User: The target is a polymerase nucleotidyl transferase domain-containing protein: MNRENLVRTIKEILQSSGIKKAYLFGSFARNEKKYHDIDIAIKPPKDFSLLDLAHLENVLEDKTNKKIDIGTIDSIHPLVKKYVKKDLIALL

The starting binder is a nanobody: QVQLVESGGGLVQTGDSLRLSCAASGRTISDLSMGWFRQAPGKERELVAAITVFLGEAYYADFAKGRFTISRDNAKNMLYLRMSSLKPEDTAVYYCAAEVLPPGGTYGSSIFYWGQGTQVTVSS

Where do they meet?

Expert: Mainly along the target's loop from Pro44 to Ser49 and the following helix, which presents Leu50, Leu51, Asp52 and His55. The nanobody, numbered sequentially here, uses all three CDR loops and some framework. Every structure and outcome is computed, with nothing measured.

User: The first trial is Tyr107His, in CDR3. The tyrosine touches target Pro44, Ser49, Leu50 and Thr72, and shares a backbone hydrogen bond with Phe48. What happens?

Expert: Predicted affinity is about the same, so the starting sequence remains the working design. Histidine loses target Pro44 and the backbone bond but keeps the other contacts, suggesting some tolerance here.

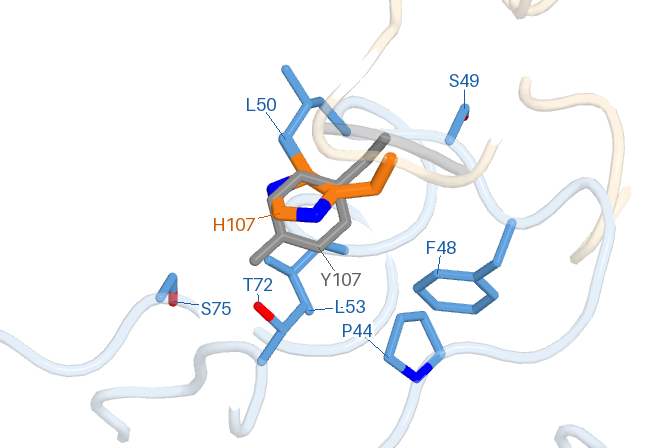
Tyr107His, with the old side chain gray, the new one orange, and target residues including Pro44, Leu50 and Thr72 blue. Dashes in these pictures mark polar contacts in a single prediction; some don't hold up in repeat predictions, and the text doesn't count them.

User: What about Leu101Phe + Tyr107Pro? Leu101, also in CDR3, rests against target Asp47 and Ser49.

Expert: The pair comes out far behind in the prediction, with no reliable placement on the target. Proline may distort CDR3, but its effect cannot be separated from the phenylalanine's.

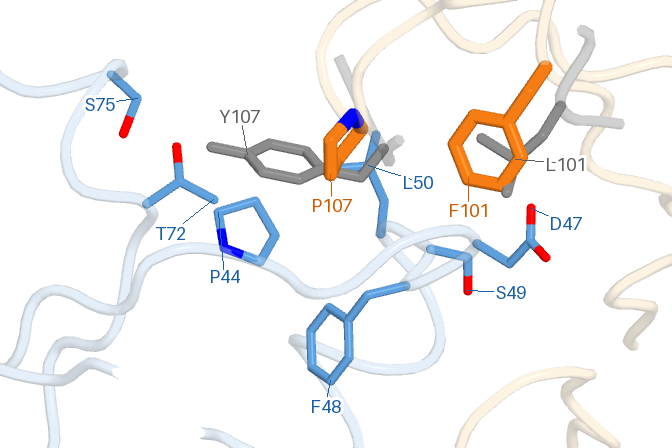
Leu101Phe + Tyr107Pro near target Asp47, Ser49 and Leu50.

User: Next is Ser33Arg + Gly105Val. Ser33, in CDR1, hydrogen-bonds to target Ser49 and touches Leu51; Gly105, in CDR3, grazes target Asp47.

Expert: This is expected to hurt. The binding geometry is uncertain, so crowding by the larger side chains is only a guess.

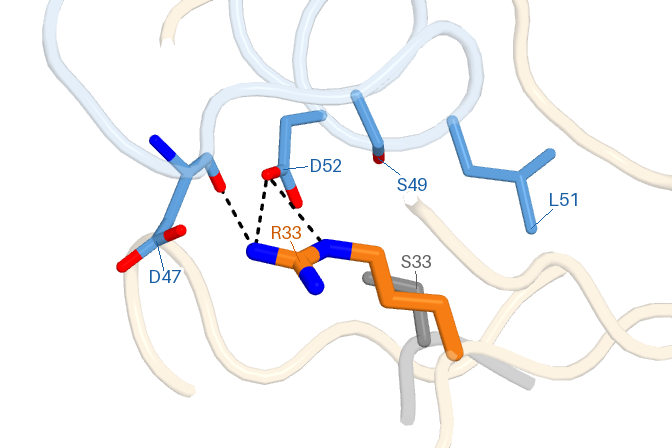
Ser33Arg beside target Ser49, Leu51 and Asp52.

User: And Tyr59Met? This CDR2 tyrosine lies against target Ala54, His55 and Asn58.

Expert: Predicted affinity is higher, and Met59 enters the working design. It keeps those contacts, while binder Leu47 gains one with target Leu51. A flexible, nonpolar chain may let the nanobody settle better against the helix.

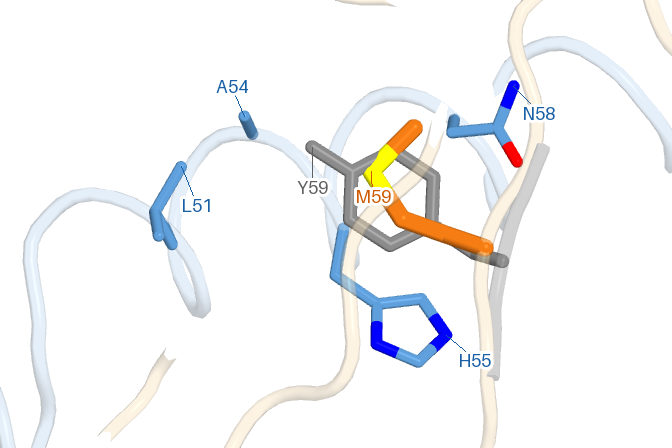
Tyr59Met beside target Ala54, His55 and Asn58.

User: Then Met59Phe + Glu99His? Met59 covers that helix patch. Glu99, in CDR3, hydrogen-bonds to target Ser49 and the backbone of Leu50 and Leu51.

Expert: Together they are predicted to diminish binding sharply. Phe59 keeps methionine's partners, but His99 retains only the Leu50 bond among those hydrogen bonds, and binder Thr52 loses target His55. Glutamate probably suits the exposed backbone NH groups at the helix's start, though neither mutation is tested alone.

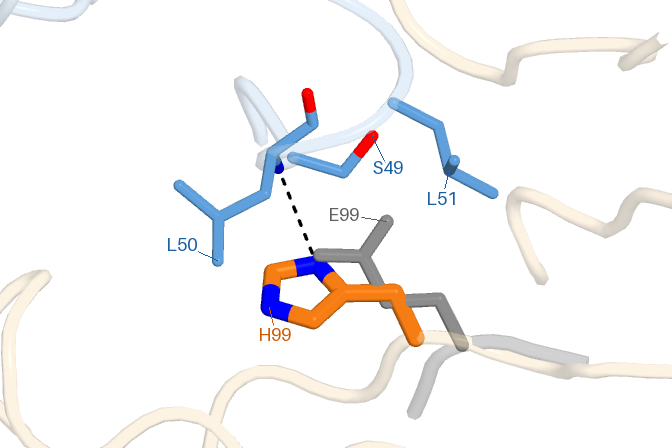
Glu99His beside target Ser49, Leu50 and Leu51.

User: How does Met59Glu fare, replacing the methionine against target Ala54, His55 and Asn58?

Expert: Predicted affinity is much lower. Glutamate hydrogen-bonds to target His55 and Asn58 but leaves Ala54, and binder Phe37 and Leu47 both lose target Leu51. The new bonds may not repay the cost of partly burying a charge and giving up nonpolar contact.

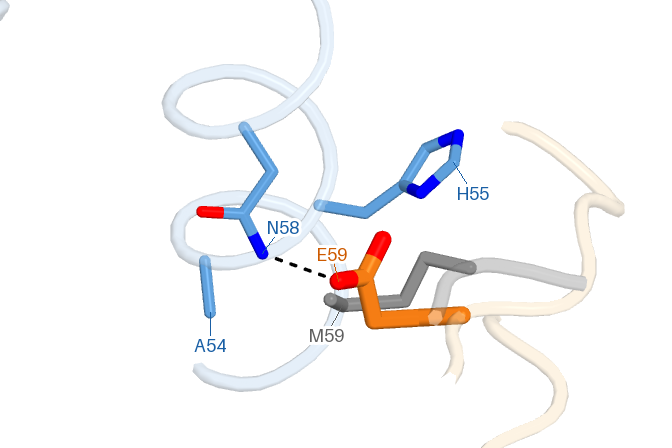
Met59Glu with target Ala54, His55 and Asn58.

User: Consider Thr52Tyr + Phe112Gln. Thr52, in CDR2, touches target Leu51 and hydrogen-bonds to Asp52 and His55. Phe112, in CDR3, covers target Leu50 and Leu51.

Expert: The combination is predicted to destabilize the complex greatly, and no dependable arrangement emerges. Tyrosine could be too bulky for threonine's place, glutamine too polar for the leucines, or both.

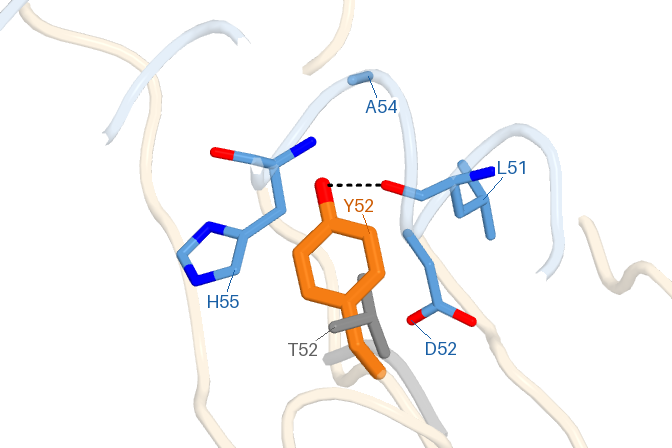
Thr52Tyr among target Leu51, Asp52 and His55.

User: What of Leu55Tyr + Ala58Leu, in CDR2? Leu55 contacts target Ser17, Asp52, His55 and Leu56, its backbone bonding to Asp52. Ala58 only brushes target His55.

Expert: They come out behind in the prediction. Tyr55 bonds to target Ser17's backbone and reaches Phe48 but loses Leu56, while binder Leu58 finds no steady partner. Binder Phe37 and Leu47 lose target Leu51, so the added bulk may shift the nanobody.

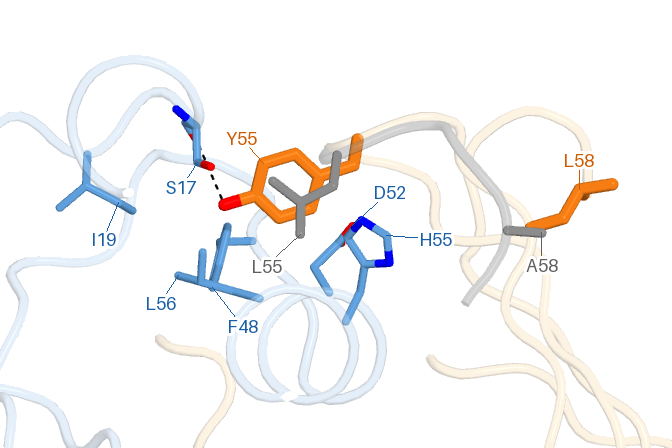
Leu55Tyr + Ala58Leu near target Ser17, Phe48 and His55.

User: And Glu57Lys? This CDR2 glutamate hydrogen-bonds through its backbone to target His55.

Expert: Predicted affinity is lower. The backbone bond survives, and binder Glu99 gains contact with target Leu51, so the contacts do not explain the result.

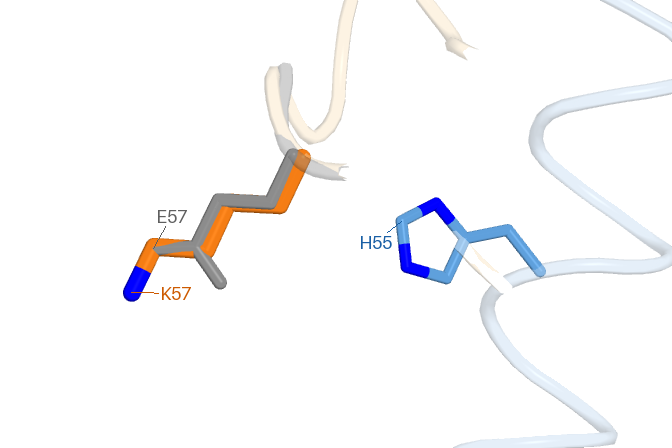
Glu57Lys beside target His55.

User: Next comes Ser33Leu + Phe54Ile. Ser33 bonds to target Ser49. Phe54, in CDR2, sits against target Gly18, Pro45, Phe48 and Asp52, with a backbone bond to Asp52.

Expert: This is expected to hurt badly, and the nanobody cannot be placed with confidence. Leucine's side chain cannot make serine's hydrogen bond, and isoleucine lacks the broad ring; either could matter.

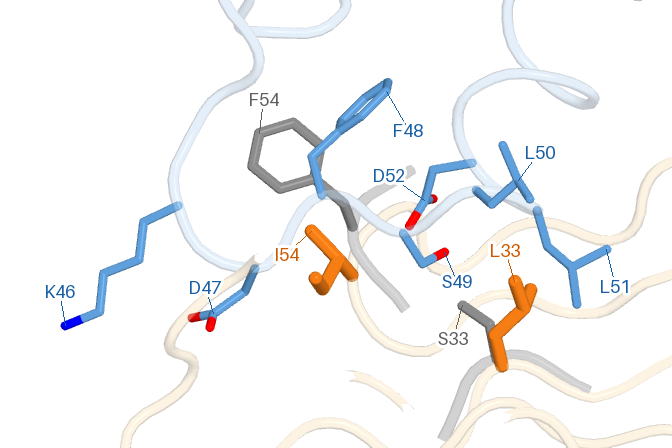
Ser33Leu + Phe54Ile laid onto the earlier design's pose, near target Phe48, Ser49 and Asp52.

User: What about Leu55Tyr + Glu99Pro? Leu55 lies between target Ser17 and the helix, while Glu99 bonds to the helix's start.

Expert: Predicted affinity is far lower, with no trustworthy geometry. Tyr55 allows a defined complex when paired with Leu58, so suspicion falls on losing the glutamate's hydrogen bonds, though proline is not tested alone.

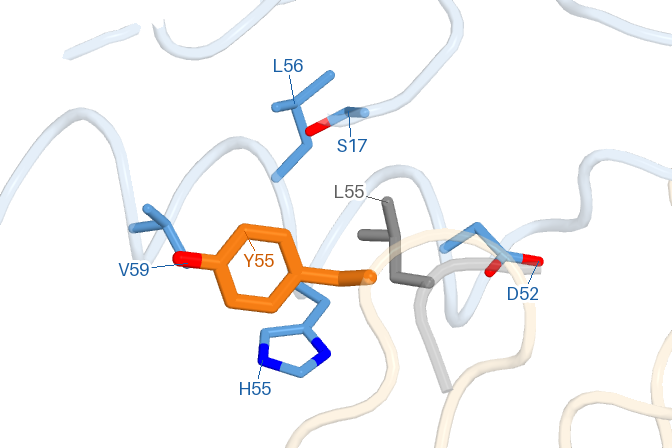
Leu55Tyr near target Ser17, Asp52, His55 and Leu56.

User: And Phe54Ile alone, replacing the ring against target Gly18, Pro45, Phe48 and Asp52?

Expert: It is predicted to diminish binding. Isoleucine keeps target Phe48 and Asp52 and adds Asp47, but loses Gly18 and Pro45, suggesting that a ring spans this patch better. The steeper predicted drop with Ser33Leu + Phe54Ile implies that Leu33 adds its own penalty.

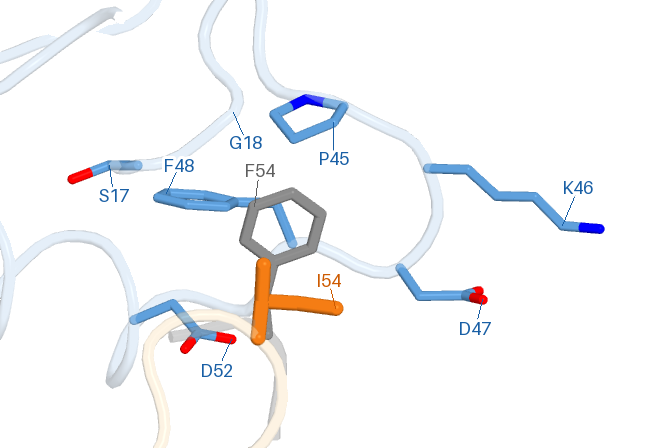
Phe54Ile with target Gly18, Pro45, Phe48 and Asp52.

User: How about Gly35Asp? This CDR1 glycine makes only glancing contact with target Leu51.

Expert: It comes out far behind in the prediction. No clear binding mode emerges, but aspartate plausibly forces bulk and charge into a tight space beside that hydrophobic leucine.

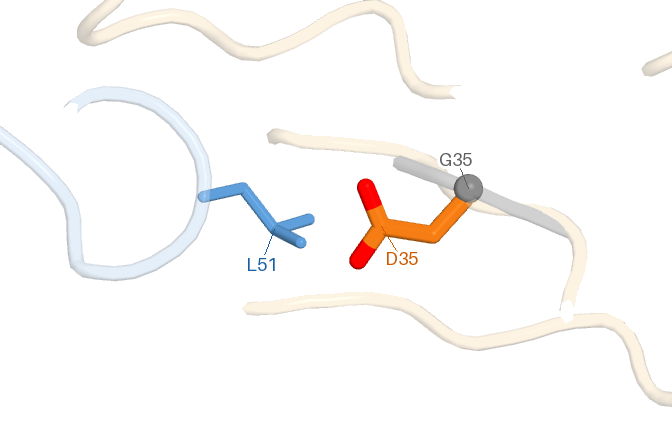
Gly35Asp laid onto the earlier design's pose, beside target Leu51.

User: Then Ser33Ala + Leu55Arg? Ser33 bonds to target Ser49, and Leu55 meets target Ser17, Asp52, His55 and Leu56.

Expert: The pair is predicted to destabilize the complex severely, leaving its contacts uncertain. Alanine removes a hydrogen-bonding group, and arginine brings charge to a partly nonpolar patch; both may contribute.

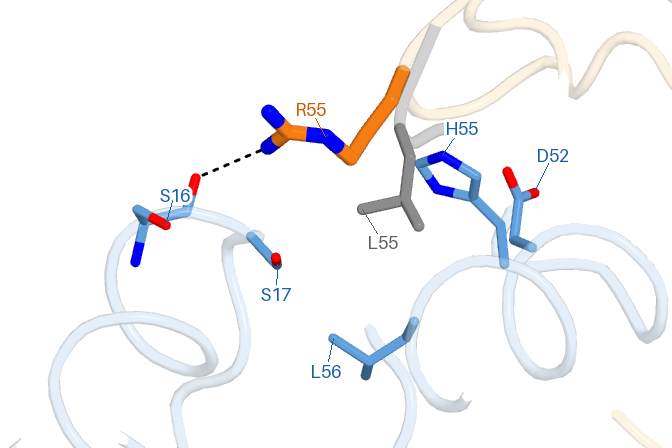
Leu55Arg near target Ser17, Asp52 and Leu56.

User: What happens with Met34Phe + Thr52Ser? Met34, in CDR1, hardly reaches target Leu51. Thr52 touches that leucine and bonds to target Asp52 and His55.

Expert: Predicted affinity is much lower, and the placement is unresolved. Serine keeps the hydroxyl but drops a possibly useful methyl group, while phenylalanine may disturb the nanobody's core.

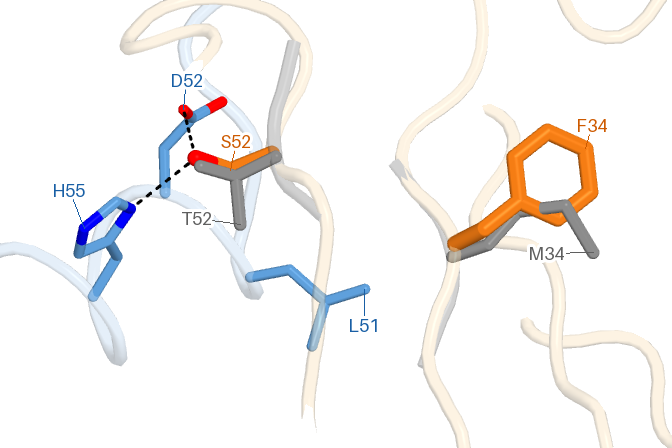
Met34Phe + Thr52Ser near target Leu51, Asp52 and His55.

User: And Phe54Tyr + Tyr107Leu? Phe54 meets target Gly18, Pro45, Phe48 and Asp52. In the working design, Tyr107 touches target Pro44, Phe48, Ser49, Leu50, Leu53 and Thr72.

Expert: These are predicted to boost binding, and both join the working design. Tyr54 keeps the ring's partners except target Gly18, and Leu107 keeps target Pro44, Ser49, Leu50 and Thr72. Binder Ser110 gains target Leu50, while binder Leu101 loses target Ser49. CDR3 may fit better around the smaller leucine, but neither mutation can be credited alone.

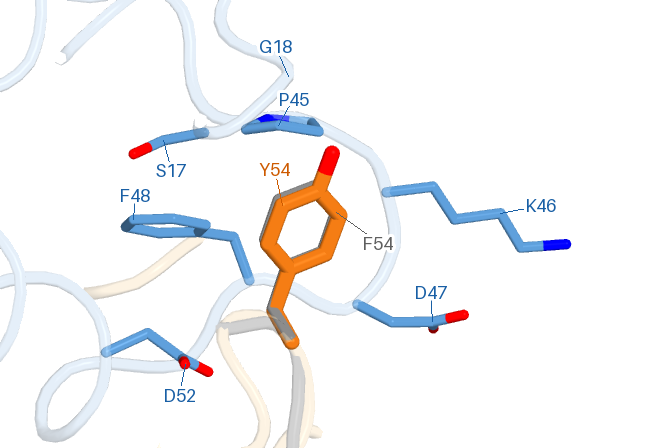
Phe54Tyr beside target Pro45, Phe48 and Asp52.

User: What about Ser33Asn + Leu55Phe? Ser33 bonds to target Ser49 and touches Leu51; Leu55 contacts target Ser17, Asp52, His55 and Leu56.

Expert: The pair comes out ahead in the prediction and is carried forward. Asn33 preserves the bond to target Ser49, while Phe55 keeps leucine's neighbors and adds target Phe48. Binder Ala50 and Glu99 gain contact with target Leu51 as Asn33 leaves it. Better packing may outweigh the hydrogen bonds lost from binder Thr52 to target His55 and from the CDR2 backbone to target Asp52, though each mutation's share is unknown.

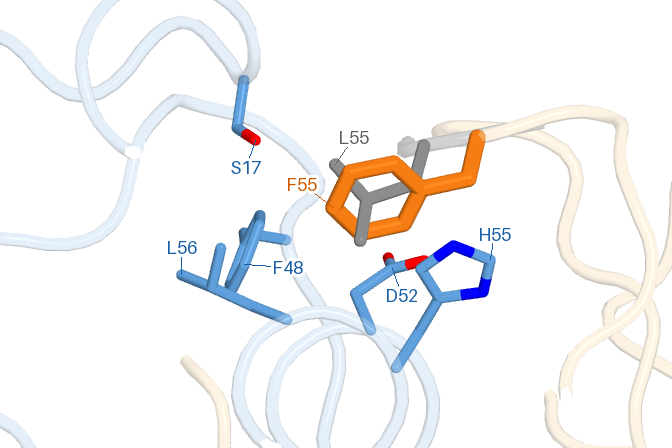
Leu55Phe among target Ser17, Phe48, His55 and Leu56.

User: Which design is best overall?

Expert: The one carrying Ser33Asn + Phe54Tyr + Leu55Phe + Tyr59Met + Tyr107Leu. Its predicted affinity is far higher than the starting nanobody's, and its interface is modelled with confidence.

Its sequence is: QVQLVESGGGLVQTGDSLRLSCAASGRTISDLNMGWFRQAPGKERELVAAITVYFGEAMYADFAKGRFTISRDNAKNMLYLRMSSLKPEDTAVYYCAAEVLPPGGTLGSSIFYWGQGTQVTVSS

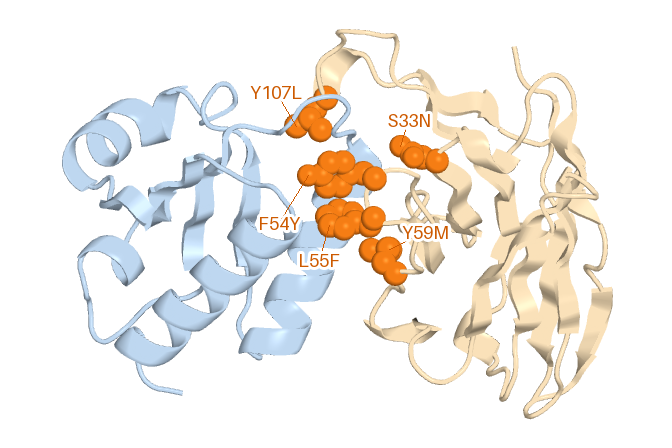
The whole final complex, with the target pale blue, the binder pale orange and side chains that differ from the start as orange spheres.

User: What does this target want from a binder?

Expert: The predictions favor precise hydrogen bonds surrounded by mostly nonpolar packing. On the binder, that means glutamate at 99 for the start of the target's helix, a compact polar residue at 33 for target Ser49, and threonine at 52 for target Asp52.

Around these, they favor aromatic rings at binder 54 and 55 against target Phe48, and flexible methionine at 59 along the helix. Binder Leu47, Ala50 and Phe112 enclose target Leu51, with glycine nearby at binder 35. Position 107 appears more tolerant, accepting tyrosine, histidine or, alongside Tyr54, leucine.

They disfavor acidic side chains at binder 35 and 59, lysine at 57 and isoleucine at 54. Paired mutations also caution, less conclusively, against proline at 99 or 107, arginine or nonpolar residues at 33, tyrosine or arginine at 55, and replacing Thr52.